The binder covered a patch of loop, helix and strand on a thioredoxin family protein from Priestia flexa, where a phenylalanine, a methionine and a tryptophan lay among polar and charged side chains. All structures and effects described here came from computation, and none was measured by experiment.

Target sequence: MVFIMNSQYKAKAELYSDQASIKQLNQKLKESQDLYVYYYQVNCEHCKRVSPFLIPLAKKQGKEFTILNLEKYPDGWNQMFIMETPTLIYYRNGQEFGRIEGEHTEEEYKNFFKKY

Starting binder, a 125-residue nanobody: DVQLVESGGGLVQPGGSLRLSCAASGRSVSDNNNGWFRQAPGKEREFVVAILRVGTTKDAVSLEGRFTISRDNAKNTVYLQINSLRPEDTAVYYCASRRYDLSGSGGGFGPRRYWGQGTLVTVSS

This is the structural model for those sequences.
Amino acid sequence: MVFIMNSQYKAKAELYSDQASIKQLNQKLKESQDLYVYYYQVNCEHCKRVSPFLIPLAKKQGKEFTILNLEKYPDGWNQMFIMETPTLIYYRNGQEFGRIEGEHTEEEYKNFFKKY
Amino acid sequence: DVQLVESGGGLVQPGGSLRLSCAASGRSVSDNNNGWFRQAPGKEREFVVAILRVGTTKDAVSLEGRFTISRDNAKNTVYLQINSLRPEDTAVYYCASRRYDLSGSGGGFGPRRYWGQGTLVTVSS
């Protein structure tokens, strides 16, 4: 029981290890040629369903990746015109090229990564 | 409650221009962030452009600056100017509004986001 709970805690912490503040995100947008940003909420059932496969998939793309918690950094909703969570946005040189909003299948997210 | 009604869609020739309107009621467009999305048949809805409450605009760079948002506070209307139309611009265009919330995103009183019913733009191939 205890080692299982510790393993789940450690795995969850590693899953979200690429989190940034809104200030750090703005800096990454200035610095990165290519950047994926995952916008989510902790208390979001759609986010809970997709994060376990979306985050590892995003990390495999070989481009910069970061995560923004919209409960902790609510300015992100308005600065990036986020209409729902989960939302994944691809930026090139700090400018949005495309986004995918709402809960999608793993295949739909793979197609998004192929396009961008 | 905010209601959004798009208009101005229709059939246009490639290379042409079109202006879509989004008439808002219930709240001033200057109190919200406003934007446009589009959805082509069989494709994901995609972001086109937004104008934030403070006046800053954001657009999808992949659209090469062909899409310009503006607002007219006196008419409570948001516009989308589409230039150099291409067949791939064929889609239903949706006006969207997100309420500015000083207390935090997703929280606070009442609905935070609104969608119009959409207006169809068809660019002949």

Numbering runs sequentially along each chain and follows no antibody scheme. At the start, the target's loop residue Phe81 was surrounded by the binder's Asn33, Phe37, Phe47, Ala50 and Ala96, while the target's nearby Met83 met the binder's Phe37, Arg98, Arg113 and Trp115. The nanobody's framework also supplied a salt bridge from Arg45 to target Glu84, and hydrogen bonds from Val61 and Ser62 to the backbone of a target strand. Each trial altered the parent sequence, meaning the best design up to that point.

Consider first R113N, in CDR3. Relative to the parent sequence, the predicted affinity was lowered. Like the arginine, Asn113 lay against target Met83 and hydrogen-bonded to its backbone, but elsewhere the binder's Ala96 lost contact with target Phe81. The shorter side chain may have kept its own contacts at the cost of the neighbouring fit.

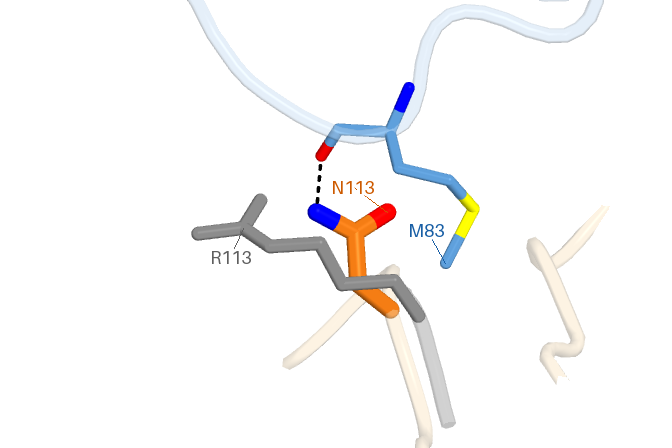
R113N beside target Met83, with the old side chain in gray, the new one in orange and the target in blue. Dashes in these pictures mark polar contacts in a single prediction; the text counts only contacts that most of the models share.

Owing to A50D+K58L+D59R+R98V, the modelled complex weakened greatly, and the binder could not be placed reliably. In the parent's CDR2, Ala50 had rested against target Phe81 and Lys58 had hydrogen-bonded to the backbone of target Gln79, while CDR3's Arg98 had reached target Trp77, Ile82 and Met83. An aspartate beside a phenyl ring was plausibly costly, although its effect was not isolated.

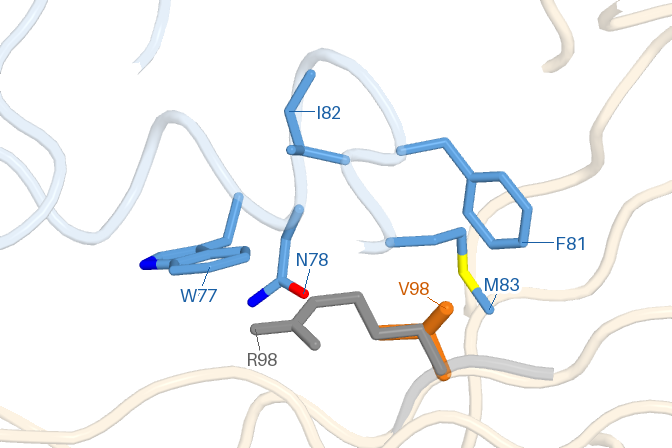
R98V laid onto the parent's pose, with target Trp77, Phe81 and Met83.

Judged against the parent sequence, the G104V variant's predicted hold on the target was far looser. CDR3's Gly104 had only grazed target Pro74, and the valine found no lasting partner, so the contacts did not explain the loss. The loop may have needed a backbone shape that glycine adopts more easily than branched valine.

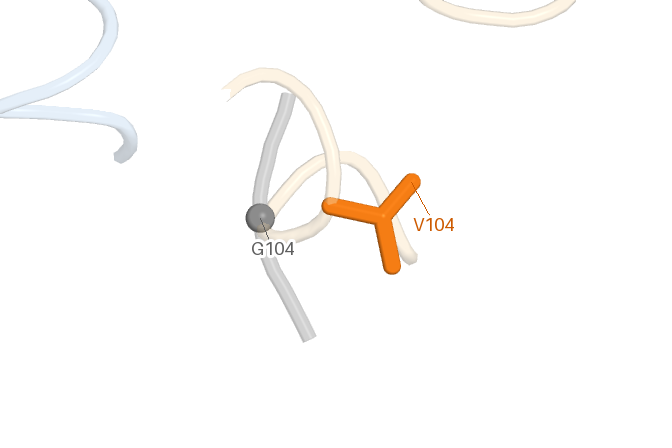
G104V with the old binder laid onto the new pose and no target residue near enough to draw.

Consider Y100S, also in CDR3. The computed affinity fell below that of the parent sequence. The tyrosine had leaned on Asn78 in a target helix, which serine hardly reached, suggesting that the ring had provided useful contact surface.

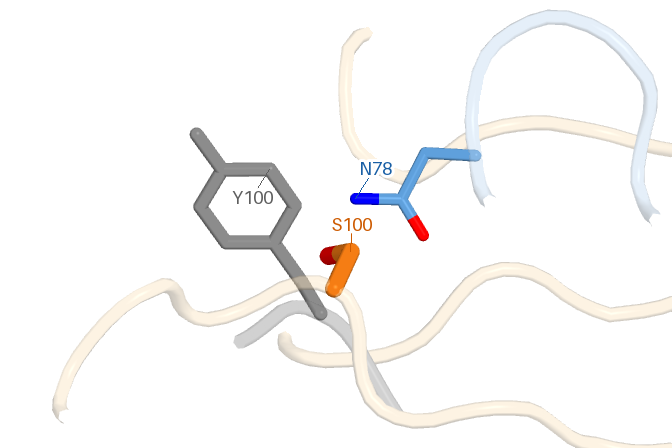
Y100S next to target Asn78.

With N34M+K58Y+R98N+R113A, the predicted complex weakened sharply and had no dependable arrangement. The binder's Asn34 had only brushed target Phe81, but its Lys58, Arg98 and Arg113 had each hydrogen-bonded to the target's backbone. Replacing these long, flexible donors together may have removed too much support.

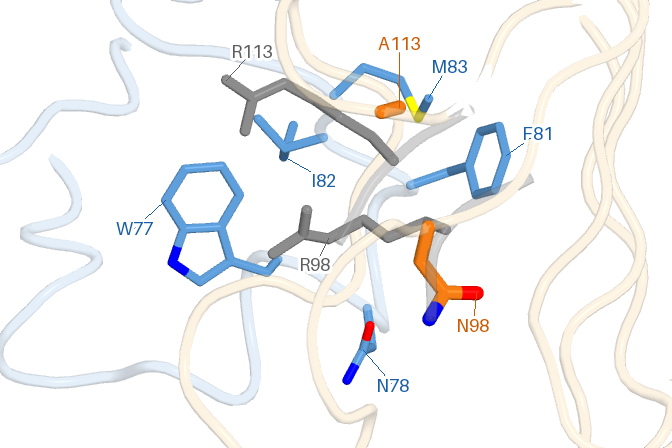
R98N and R113A superimposed on the parent's pose, near target Trp77, Ile82 and Met83.

Against the parent sequence, the G35I+D59R+D101T+S105I variant's modelled hold was much looser, with no trustworthy placement. The binder's Gly35, Asp59 and Asp101 had made only glancing contact with target Phe81, Glu96 and Asn78, respectively, and its Ser105 had no regular partner. With so little contact to lose, added bulk or altered charge seemed the likelier cause.

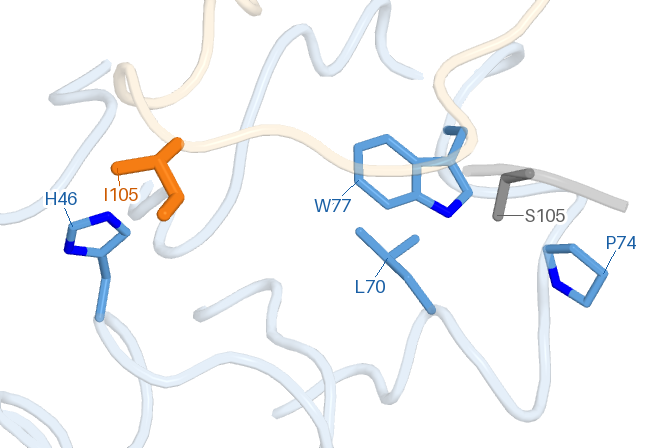
S105I laid onto the parent's pose, with target His46, Leu70, Pro74 and Trp77.

Consider D59E+S97G+R98P+Y114R. Relative to the parent sequence, the expected affinity dropped steeply, and no clear binding mode emerged. The binder's Ser97 and Tyr114 had skimmed target Met83, while its Arg98 had pressed against that residue. Proline cannot donate arginine's hydrogen bond to target Ile82, and next to a new glycine it may also have reshaped CDR3.

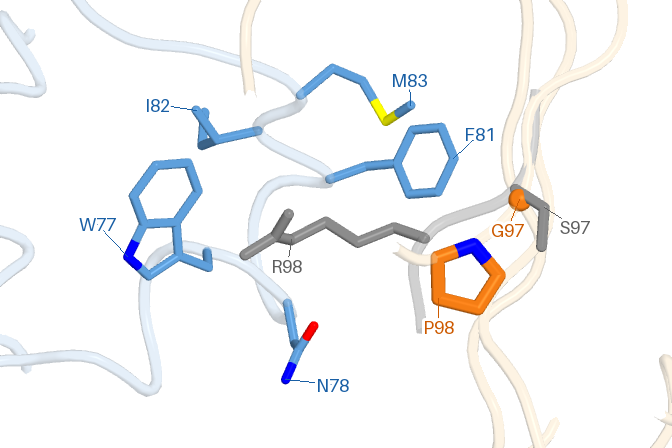
R98P and S97G overlaid on the parent's pose, near target Phe81, Ile82 and Met83.

Owing to A50V+L52D+A96R+R99N, the computed complex weakened severely, leaving the binder's position uncertain. The binder's Leu52 and Arg99 had been at the fringe of target Asn78, whereas both alanines had sat directly against target Phe81. Larger replacements, especially a charged arginine, could have crowded that ring, though the trial did not separate the changes.

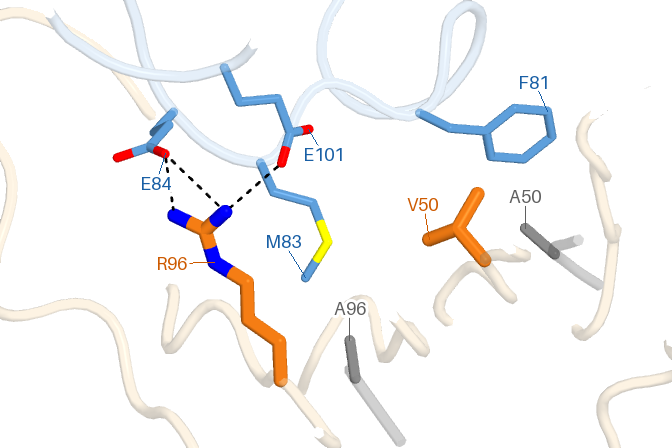
A96R and A50V with target Phe81, Met83, Glu84 and Glu101.

Judged against the parent sequence, the R98F variant's predicted grip was far looser, and no convincing complex formed. The arginine had lain along target Trp77 and Met83 and hydrogen-bonded to the backbone of Ile82. Hydrophobicity alone was evidently insufficient here, perhaps because a rigid ring could not follow the path of a flexible chain.

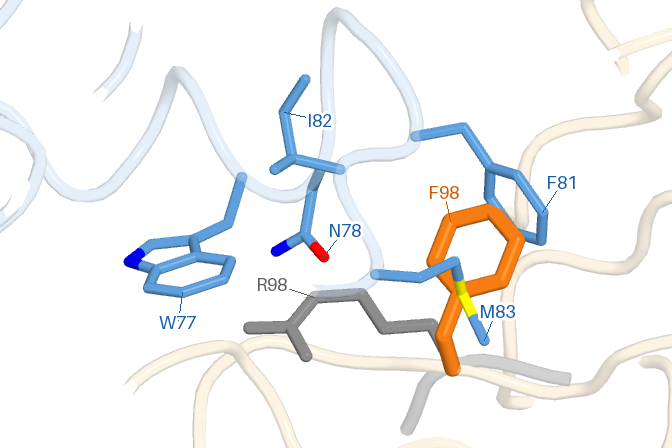
R98F placed on the parent's pose, among target Trp77, Phe81, Ile82 and Met83.

Consider G106T. The predicted affinity was neither clearly raised nor lowered, and the parent sequence was retained. This CDR3 position traded a faint contact with target Trp77 for an equally faint one with target Gln41, consistent with a peripheral site that had room for threonine.

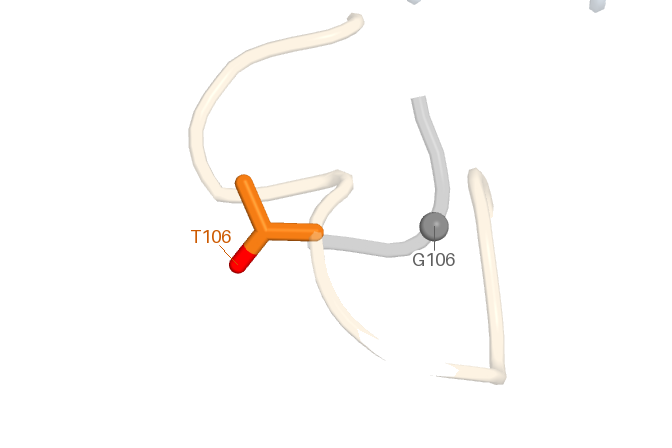
G106T with the old binder laid onto the new pose and no target residue within drawing range.

Owing to G35S, in CDR1, the modelled complex weakened greatly and lost its well-defined arrangement. The glycine had made only marginal contact with target Phe81, yet even a small polar side chain was poorly tolerated. Its value may have been the room it left for that ring, which would also fit the earlier variant containing G35I.

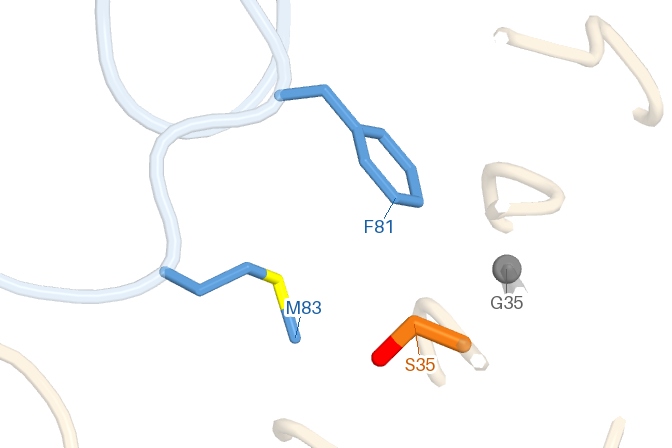
G35S beside target Phe81 and Met83.

Compared with the parent sequence, the N33S variant's predicted hold was firmer. This CDR1 position stayed against target Phe81 but, in this model, gave up its hydrogen bond to target Asn78. The contacts did not account for the gain, although a smaller residue may have fitted more comfortably beside the ring. N33S was carried forward into the parent sequence.

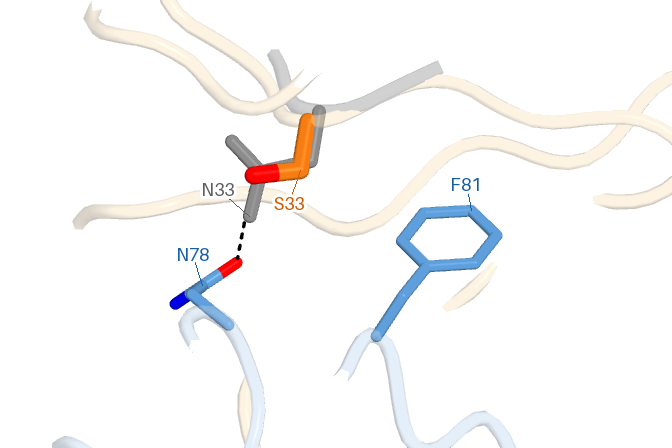
N33S with target Asn78 and Phe81.

Consider N34E+R98W+F109I+Y114D. Relative to the new parent sequence, the computed affinity was much lower. The binder's Trp98 hydrogen-bonded to the backbone of target Trp77 and Ile82 and touched Asn78, Phe81 and Met83, while its Ile109 reached target Pro74. However, the binder shifted, separating its Ser33 from target Phe81 and its Phe37 from target Glu101. The new contacts apparently failed to offset that displacement or the added negative charges.

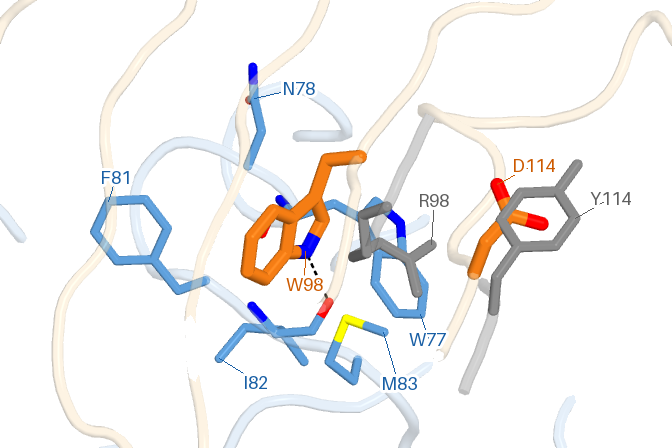
R98W and Y114D near target Trp77, Phe81, Ile82 and Met83.

With S33N+R98G+F109Y+R113A, the predicted complex became far weaker, and its geometry was unresolved. These changes undid the favorable serine and removed both binder arginines that had lain against target Met83. Glycine and alanine probably left that methionine poorly covered.

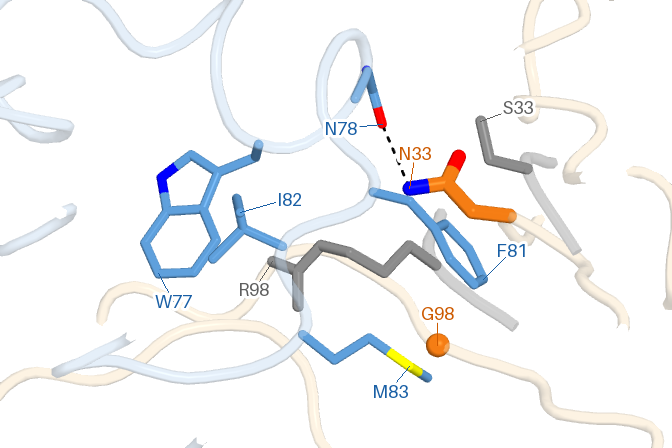
R98G and S33N with target Asn78, Phe81 and Met83.

Judged against the parent sequence, the S97R variant's expected hold was looser. At this CDR3 position, serine and arginine alike only skirted target Phe81 and Met83. The contacts therefore offered no explanation, though a bulky, charged residue might have disturbed the base of the loop.

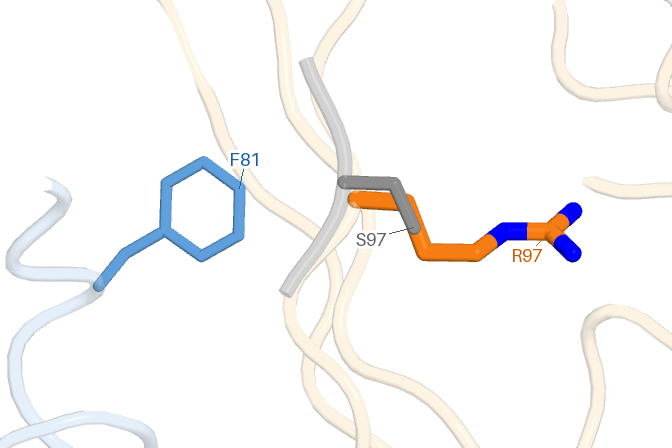
S97R near target Phe81.

Consider R98L+R99H+Y100H+F109L, all in CDR3. Relative to the parent sequence, the predicted affinity was raised. Leu98 gave up the arginine's contact with target Trp77 and its hydrogen bond to Ile82, but stayed against Phe81 and Met83 and added Asn78. The binder's Arg113 now met target Trp77. Both histidines only grazed target Asn78, and Leu109 brushed target Gln41. Leucine's compact, nonpolar shape plausibly suited this patch, but no change could be credited alone. All four entered the parent sequence.

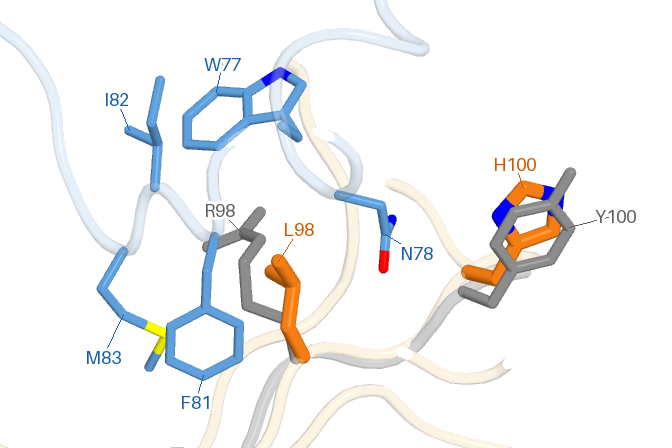
R98L and Y100H with target Trp77, Asn78, Phe81 and Met83.

Owing to G35Y+H100S+G108W+R113I, the modelled complex weakened drastically, with no credible placement of the binder. Large rings replaced glycines that had lightly touched target Phe81 and Gln41, and isoleucine replaced the arginine spanning target Trp77 and Met83. Crowding at binder position 35 would agree with the earlier trials, though the other changes may have contributed.

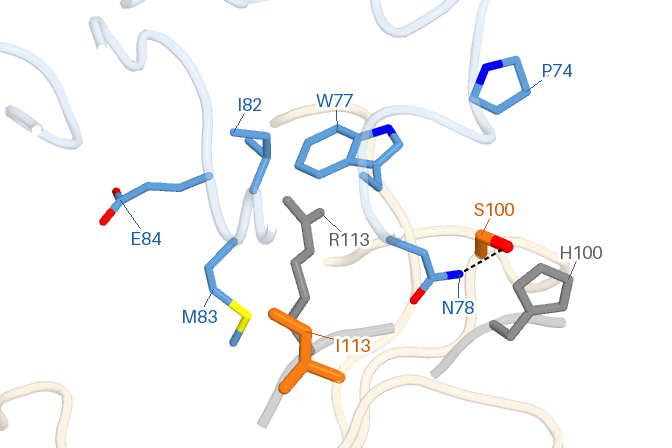
R113I and H100S laid onto the parent's pose, near target Trp77, Asn78 and Met83.

The best design overall thus carried N33S+R98L+R99H+Y100H+F109L and was predicted to bind far better than the starting nanobody. In its confidently modelled interface, Ser33 did hydrogen-bond to target Asn78, and the binder's Pro111 joined Arg113 against target Trp77.

Final sequence: DVQLVESGGGLVQPGGSLRLSCAASGRSVSDNSNGWFRQAPGKEREFVVAILRVGTTKDAVSLEGRFTISRDNAKNTVYLQINSLRPEDTAVYYCASLHHDLSGSGGGLGPRRYWGQGTLVTVSS

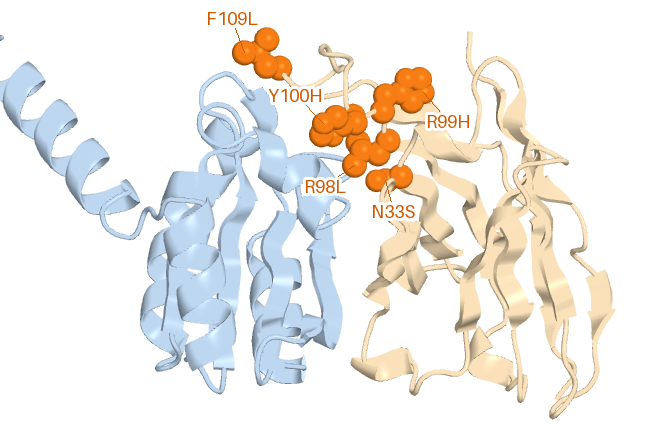
The final complex, with the target in pale blue, the binder in pale orange and the side chains that differ from the start as orange spheres.

Taken together, the predictions favored a snug, largely nonpolar enclosure for target Phe81 and Met83. On the binder, this meant the aromatic framework residues Phe37, Phe47 and Trp115 alongside the small Ser33, Gly35, Ala50 and Ala96. Position 98 did best as leucine, in company with its CDR3 partners, and position 113 favored arginine, long enough to lie across the patch while bonding to the target's backbone. The binder's Arg45, Val61 and Ser62 added a salt bridge and backbone hydrogen bonds, although no framework position was varied, so their importance rested on contacts alone.

The predictions disfavored replacing the binder's Gly35, putting valine at 104 or arginine at 97, shrinking Tyr100 to serine, and placing an aromatic ring at 98. Less certainly, they also disfavored bulk or charge at 50 and 96. Leaving room for target Phe81 appeared to matter more than adding hydrogen bonds around it.